# Shaping a Minibinder Against YhcF

The starting design was a 68-residue minibinder that laid two helices against YhcF, a DNA-binding transcriptional regulator of the GntR family. Every structure and binding outcome here was computed, not measured.

Target sequence: MHLLIDLDSETPIYQQIRDRMVEAIADGQLAAGAALPSTRQLAVDLAINFHTVNKAYDLLRREGIIRINRKSGAVVHPDVKQPTAEAEAAAADWRRRARTLLAEADVRGLPRQDVQNFVRTTLDRFPGRDDTGTGRPPTAPHPGTATTA

Starting design: PSEALLDLLEFFHYQTEMRIEYLIDFFSRPGVSEEEKERGLQEFLEWIRDFVEEFLAAMERERRRRRQ

Structure prediction before any mutation:
């Protein structure tokens, strides 16, 4: 697994790890239920502090993005990319953060068309949950895919 | 269901074991300053405090569901 971490950034390293993991899941590089490196292995691989990796993994766990237990270790949560009640409840927090990013783009004078195009093309590049990420209309219901909750 | 609370306690048990094992190894390494050792302990204590807050919040969510 390759995570691009910028040691010179003002963004804390644990936040960068969290962000890169979320992006890898969205990009389809990490499937639901996929095994993740242990925090010890990742700390060695990235040459960073063990506590920093633990902080990132704990943040991901609390957000419901990964699951950690003795039997499986760290895995991508089986409910990622699924329409669950937990995803709906988290939407308010996500909308608040996204509103701030959009406000920043507006204050900095980014053309609104460019912002809209960036969002659309970014989402289009993510592999679909069978119907939406490619810009295609929904097809016949896919048996069993929406029921992992 | 209360299964979520038990899962949190199992996670706490597992993570506490891993973090203690790390601290034992870390304190044994040559060249680790006393300041670094203190920081490691403080980080462990902070994690415990954060977990307790998470667990208490989960207990309150369970109470609210049952009162519904």
């Amino acid at each position: 697994m390759h995570l691009l971490i910028d040691l010179d950034s003002e963004t804390p390293i644990y936040q960068q790890i969290r962000d890169r993991m979320v992006e890898a899941i969205a990009d389809g590089q990490l499937a639901a239920g996929a095994a993740l490196p242990s925090t010890r292995q990742l700390a060695v691989d990235l040459a960073i502090n063990f506590h920093t990796v633990n902080k990132a993994y704990d943040l991901l766990r609390r957000e419901g993005i990964i699951r950690i237990n003795r039997k499986s270790g760290a895995v991508v949560h089986p409910d990622v990319k699924q329409p669950t009640a937990e995803a709906e409840a988290a939407a308010a927090d996500w909308r608040r953060r996204a509103r701030t990013l959009l406000a920043e783009a507006d204050v900095r004078g980014l053309p609104r068309q460019d912002v809209q195009n960036f969002v659309r093309t970014t989402l289009d590049r993510f592999p679909g949950r069978d119907d939406t990420g490619t810009g295609r209309p929904p097809t016949a219901p896919h048996p069993g895919t929406a029921t992992t909750a | 269901p209360s299964e979520a609370l038990l899962d949190l306690l199992e996670f706490f048990h597992y993570q506490t074991e891993m973090r203690i094992e790390y601290l034992i190894d870390f304190f044994s390494r040559p060249g680790v300053s006393e300041e670094e050792k203190e920081r490691g302990l403080q980080e462990f204590l902070e994690w415990i405090r954060d977990f307790v807050e998470e667990f208490l919040a989960a207990m309150e969510r369970e109470r609210r569901r049952r009162r519904q």

On the binder's first helix, Phe11 rested against target Arg61 and Ile68, Tyr14 lay along target Ile68, Asn69 and Arg70, and Glu17 formed a salt bridge with that Arg70. Farther along, Arg19 met target Asn54, and Tyr22 covered target Phe50 and His51. From the second helix, Glu43 hydrogen-bonded to target His51, while Glu54 paired with target Arg61 and Arg62.

## Around target Thr39 and Phe50

The first candidate was Met18Gln+Glu43Met. Binder Met18 had only grazed target Thr39, while Glu43 had held target His51. Next to the starting design, this variant was predicted to bind better, and it became the baseline. Gln18 settled against target Arg40, and Met43 stayed against target His51 without the hydrogen bond. An amide may suit the polar surroundings of position 18, though neither substitution was tested alone.

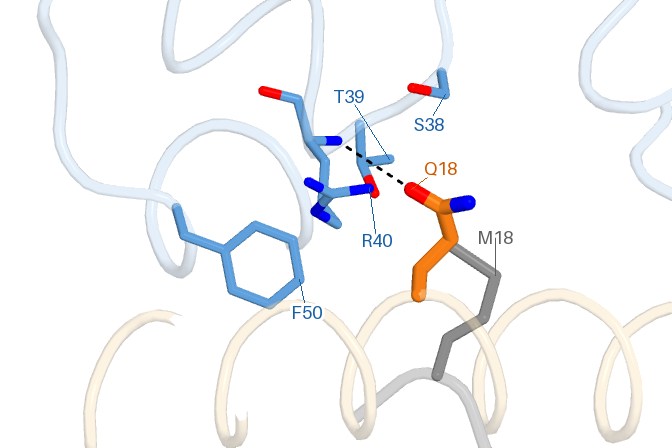
Met18Gln beside target Thr39, Arg40 and Phe50, with the old side chain gray, the new one orange and target residues blue. Only one of the repeated predictions is pictured each time, with dashes for its possible hydrogen bonds; the text follows the consensus of the predictions, so the two can differ.

Arg19Ala trimmed a side chain that now leaned on target Phe50. In silico, it lowered affinity, and Arg19 stayed. The variant could not be placed reliably, so the reason is a guess: alanine may be too short to reach this surface.

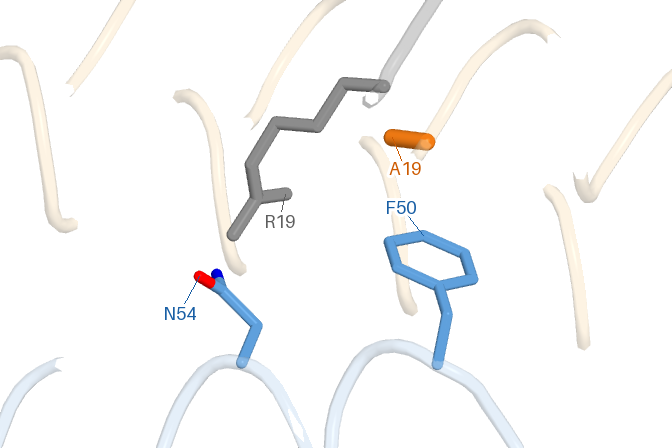
Arg19Ala near target Phe50 and Asn54.

## The surface around target Ile68

Phe11Tyr+Tyr22His changed two rings, the first touching target Arg61 and Ile68, the second target Phe50. The pair was expected to strengthen the complex and was carried forward. Both new rings kept those contacts, and Tyr11 added a hydrogen bond to target Asp58. Binder Tyr14 and Gln18 also gained hydrogen bonds to target Thr39. A hydroxyl is a natural partner for a carboxylate, although His22 may share the credit.

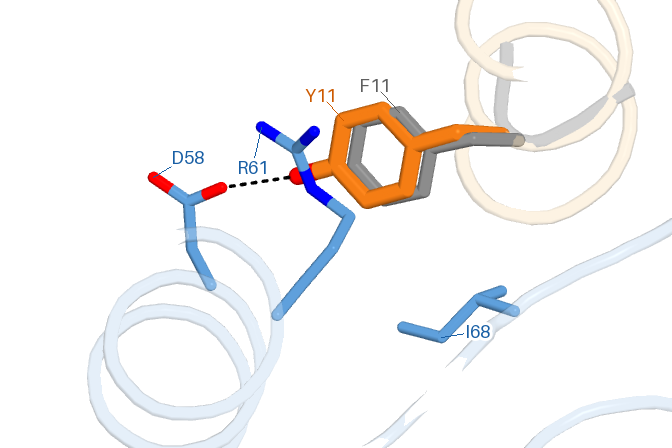
Phe11Tyr with target Asp58, Arg61 and Ile68.

Tyr11Glu replaced that same ring, with its bond to target Asp58, by an acid. Predicted binding strength shrank sharply, and Tyr11 remained. No dependable pose emerged, but glutamate probably sacrificed the ring's packing while bringing a negative charge near the aspartate.

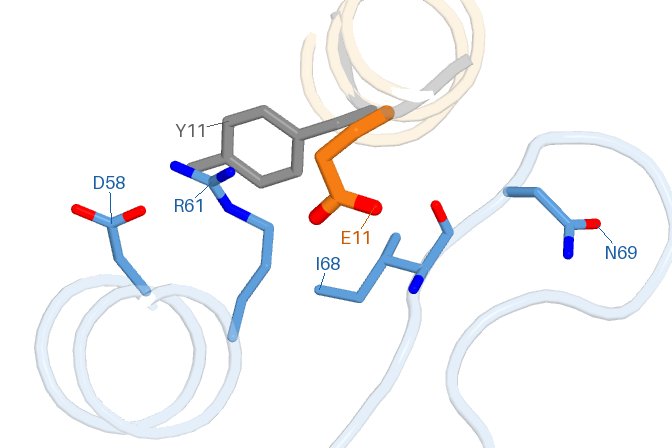
Tyr11Glu laid onto the earlier design's pose, near target Asp58, Arg61 and Ile68.

Tyr14Phe removed the hydroxyl from a residue that hydrogen-bonded to the backbone of target Thr39 and touched target Ile68 and Gly73. Following this substitution, the target was predicted to be bound less well than by the baseline, which stood. Phe14 lay along target Ile68, Asn69 and Arg70 without the backbone bond, and binder Glu10 lost its hold on the latter two. New contacts elsewhere apparently did not compensate.

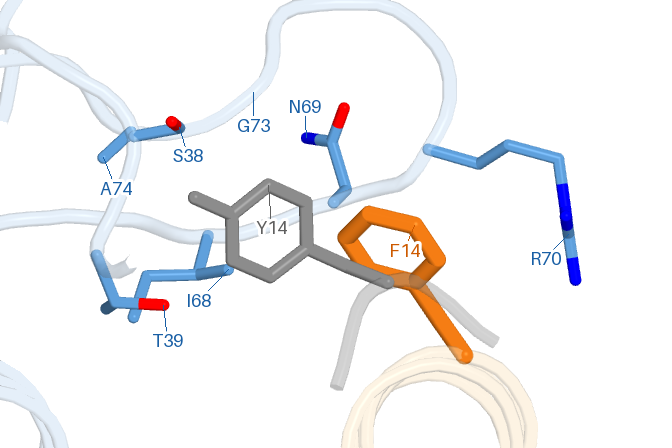
Tyr14Phe among target Thr39, Ile68, Asn69, Arg70 and Gly73.

Glu3Lys+Tyr14Lys changed the same tyrosine, along with a glutamate that only brushed target Arg67. The computed consequence for complex formation was a large loss, and both were dropped. The pose was uncertain. Trading a ring for a positive charge near target Arg70 is a plausible cause, though Lys3 may have contributed.

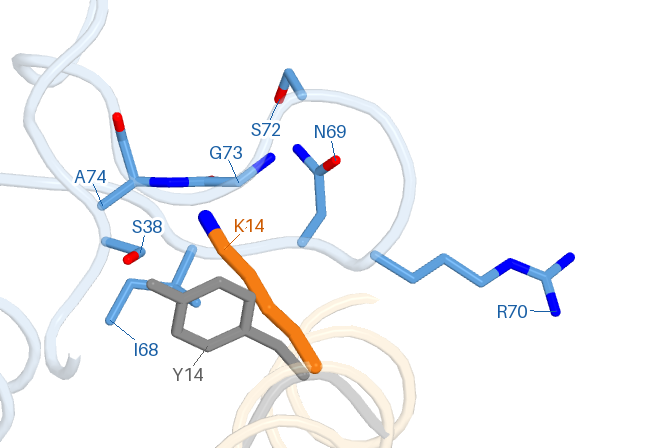
Tyr14Lys laid onto the earlier design's pose, near target Ile68, Asn69, Arg70 and Gly73.

## Between target Arg40 and His51

Gln18His altered a residue that hydrogen-bonded to target Thr39 and the Arg40 backbone while resting on target Arg40 and Phe50. Next to the baseline, the variant bound far worse in the prediction and was set aside. It had no trustworthy pose; perhaps a rigid ring could not mimic the flexible amide.

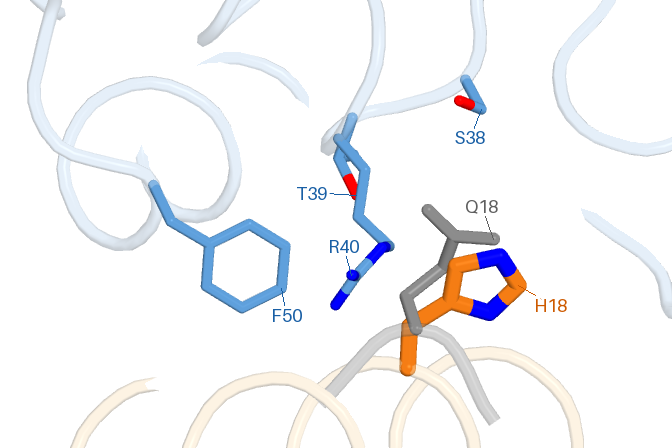
Gln18His beside target Thr39, Arg40 and Phe50.

Gln18Tyr put a larger ring among those same partners. In silico, affinity fell, so Gln18 stayed. Tyr18 kept the glutamine's contacts, which therefore do not explain the result. Its bulk may have shifted the helix, since binder Asp7 lost a salt bridge to target Arg67 and binder Glu10 lost its bond to the target Arg70 backbone.

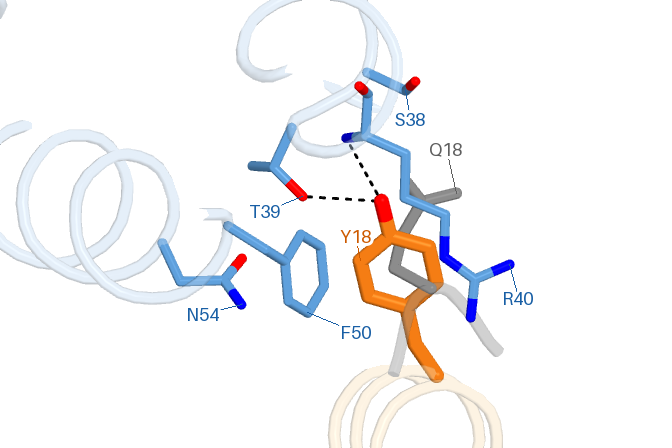
Gln18Tyr beside target Thr39, Arg40, Phe50 and Asn54.

Next came Arg19Tyr+Leu45Glu. Binder Arg19 had lain against target Phe50 and Asn54, while Leu45, on the second helix, had no lasting target contact. The pair was expected to strengthen the complex and became the baseline. Tyr19 kept both partners and added packing and a hydrogen bond with target His51, while binder Gln15 gained a bond to target Thr39. Glu45 found no steady partner, making tyrosine the likelier, though unproven, contributor.

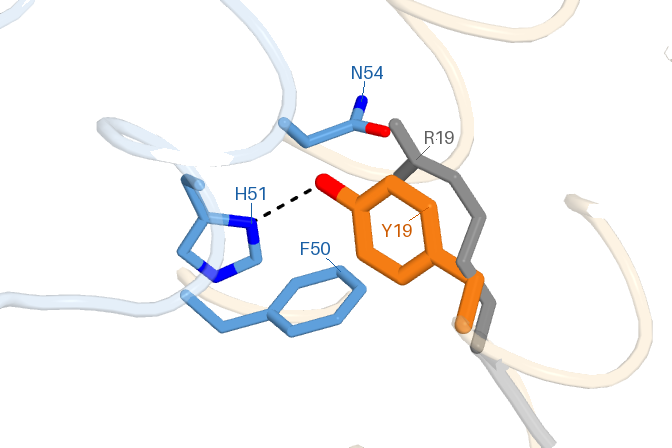
Arg19Tyr with target Phe50, His51 and Asn54.

## The target's arginines and the His51 patch

Asp7Glu+His13Glu+Gly40Asn involved three peripheral binder residues. Asp7 now had no steady partner, His13 skimmed target Arg70, and Gly40 skimmed target His51. Modelled binding strength grew, and all three substitutions were kept. Glu7 formed a salt bridge with target Arg67, Asn40 hydrogen-bonded to target His51, and Glu13 still hardly reached the arginine. Added reach at positions 7 and 40 may have helped.

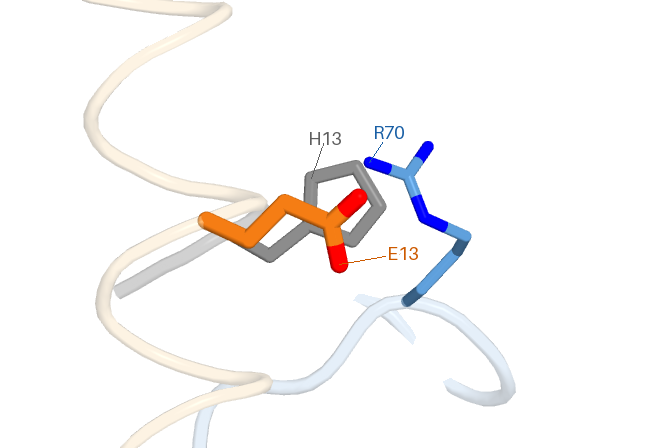
His13Glu near target Arg70.

In Glu21Asp+His22Arg+Met43Tyr, the old glutamate had a salt bridge with target Arg40, the histidine touched target Phe50, and the methionine touched target His51. Following these substitutions, the target was predicted to be held less well, and the baseline stood. Tyr43 kept its contact, but the shorter Asp21 lost the bridge, and Arg22 brought its positive charge close to target Arg40. An attraction had probably been traded for a repulsion.

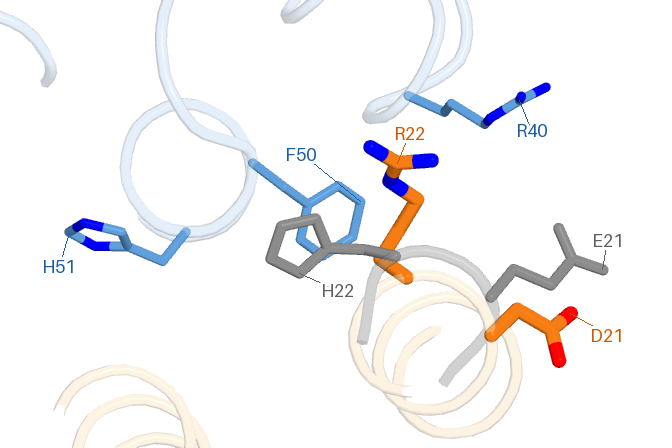
His22Arg and Glu21Asp with target Arg40, Phe50 and His51.

Tyr19Phe+Glu53Arg took the hydroxyl from the ring spanning target Phe50, His51 and Asn54, and reversed a binder charge with no steady target contact. The predicted consequence was a loss in binding, and neither was kept. Phe19 touched only target Phe50, and Arg53 found no partner. The hydroxyl may have anchored the ring at target His51, though the charge reversal could also have mattered.

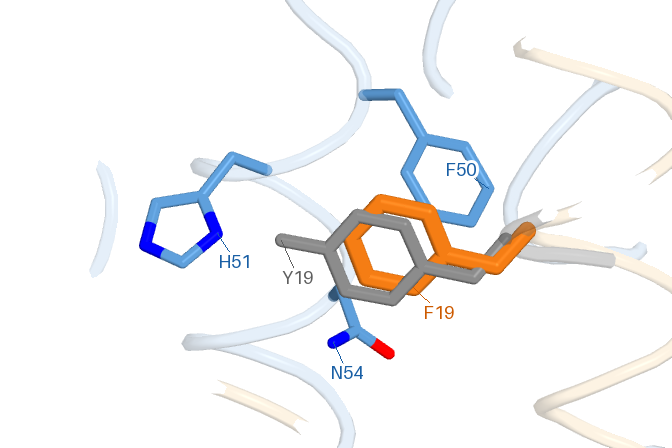
Tyr19Phe with target Phe50, His51 and Asn54.

## From the target's Arg70 loop to its Asn54 helix

Glu10Asp shortened a first-helix acid that by now had no regular target contact. Next to the baseline, the variant was computed to bind better, and it was adopted. Asp10 nestled against target Asn69 and hydrogen-bonded to the target Arg70 backbone. Binder Trp47 gained contact with target Asn54 and Asp58, although binder Glu7 lost its salt bridge. With charge unchanged, the shorter chain presumably fitted this loop better.

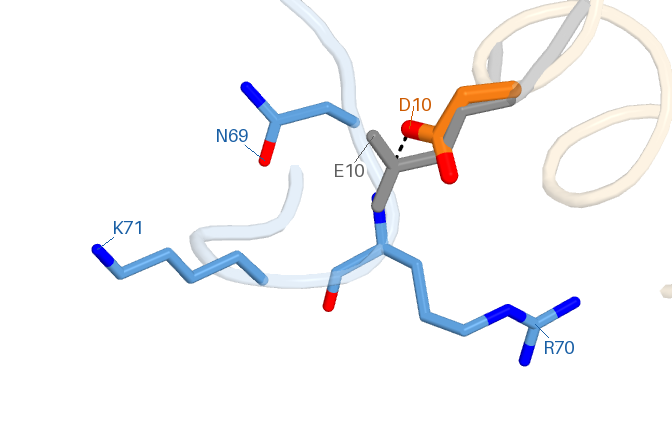
Glu10Asp beside target Asn69, Arg70 and Lys71.

Glu13Gln+Tyr19Pro neutralized an acid at the fringe of target Arg70 and replaced the tyrosine bonded to target His51. In silico, affinity dropped steeply, and the baseline held. No reliable pose was found. Proline lacks the backbone hydrogen that a helix needs, so it may have distorted the main binding helix.

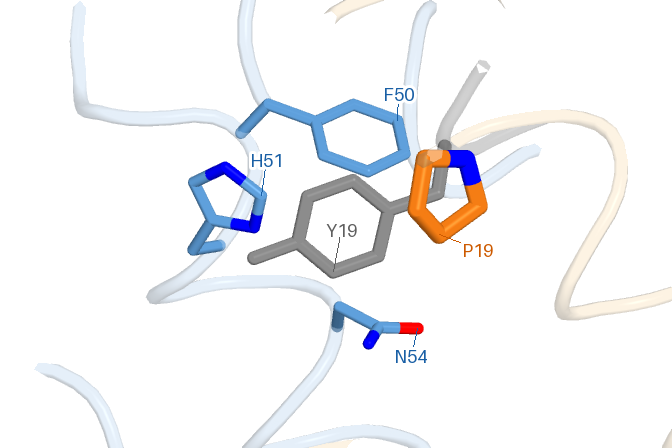
Tyr19Pro near target Phe50, His51 and Asn54.

Glu13Asp+Gln18Ser shortened that same acid and the glutamine resting on target Arg40 and Phe50. The pair was expected to leave the complex about as stable, and it was not adopted. Asp13 made a salt bridge with target Arg70, whereas Ser18 scarcely reached the glutamine's partners and binder Trp47 lost its contacts. Gains and losses may have cancelled.

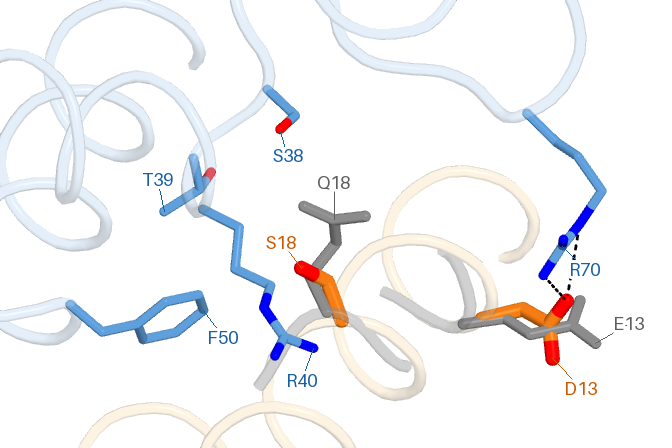
Gln18Ser and Glu13Asp with target Thr39, Arg40, Phe50 and Arg70.

Tyr19Asn+Ala58Val exchanged the tyrosine on target Phe50, His51 and Asn54, plus a second-helix alanine without steady target contact. Predicted binding strength persisted at about the same level, and the baseline stayed. Asn19 touched only target Phe50, and Val58 found no partner. Binder Gln18, however, gained hydrogen bonds to target Ser38 and the Arg40 backbone, possibly making up the difference.

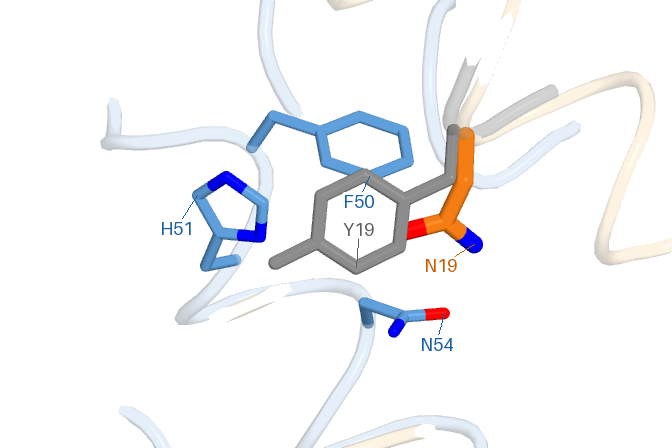
Tyr19Asn with target Phe50, His51 and Asn54.

Gln15Asn+Tyr19Val+Glu54Gln changed that tyrosine and two other binder residues. Gln15 had hydrogen-bonded to target Thr39 and Asn54 and touched target Ile68, while Glu54 had bridged target Arg61 and Arg62, close to target Asp58. Afterward, the target was predicted to be bound far worse, and the candidate was discarded. Asn15 kept only target Asn54, and Val19 only target Phe50. Gln54 traded its salt bridges for hydrogen bonds to target Asp58 and Arg61. Several losses probably added up.

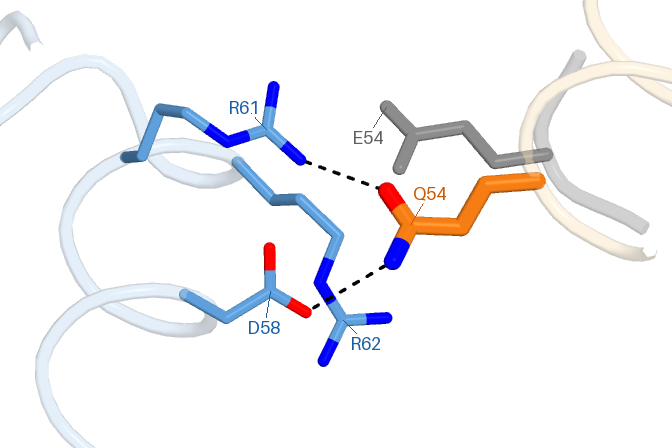
Glu54Gln with target Asp58, Arg61 and Arg62.

## The whole interface

The best design was the baseline established by Glu10Asp, predicted to bind far better than the start. It carried Asp7Glu+Glu10Asp+Phe11Tyr+His13Glu+Met18Gln+Arg19Tyr+Tyr22His+Gly40Asn+Glu43Met+Leu45Glu.

Final design: PSEALLELLDYFEYQTEQYIEHLIDFFSRPGVSEEEKERNLQMFEEWIRDFVEEFLAAMERERRRRRQ

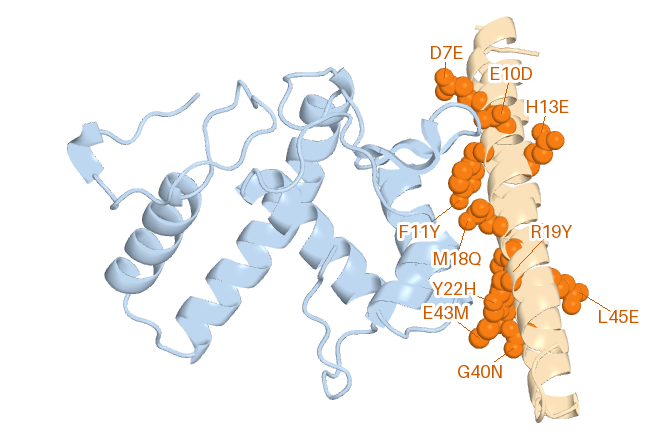
The final complex, with the target pale blue, the binder pale orange and side chains that differ from the start as orange spheres.

The predictions favored a first helix whose side chains could both pack and hydrogen-bond. That meant tyrosines at binder positions 11 and 14 around target Ile68, Gln15 between target Thr39 and Asn54, and Gln18 against target Arg40 and Phe50. At binder position 19, tyrosine made the fullest contact, although asparagine was tolerated in combination, as was serine at 18.

Around this core, the favored design offered acids of suitable length: Asp10 at the backbone of target Arg70, Glu17 at its side chain, Glu21 at target Arg40, and Glu54 at target Arg61 and Arg62. Binder His22 covered target Phe50, binder Asn40 and Met43 met target His51, and binder Trp47 lay on target Asn54 and Asp58.

The predictions disfavored an acid at binder position 11, losing the hydroxyl at 14, rings at 18 and alanine at 19. With less certainty, because the substitutions came in groups, they also argued against proline or other nonpolar residues at 19, giving up the salt bridges at 21 and 54, and pointing positive charges at the target's arginines.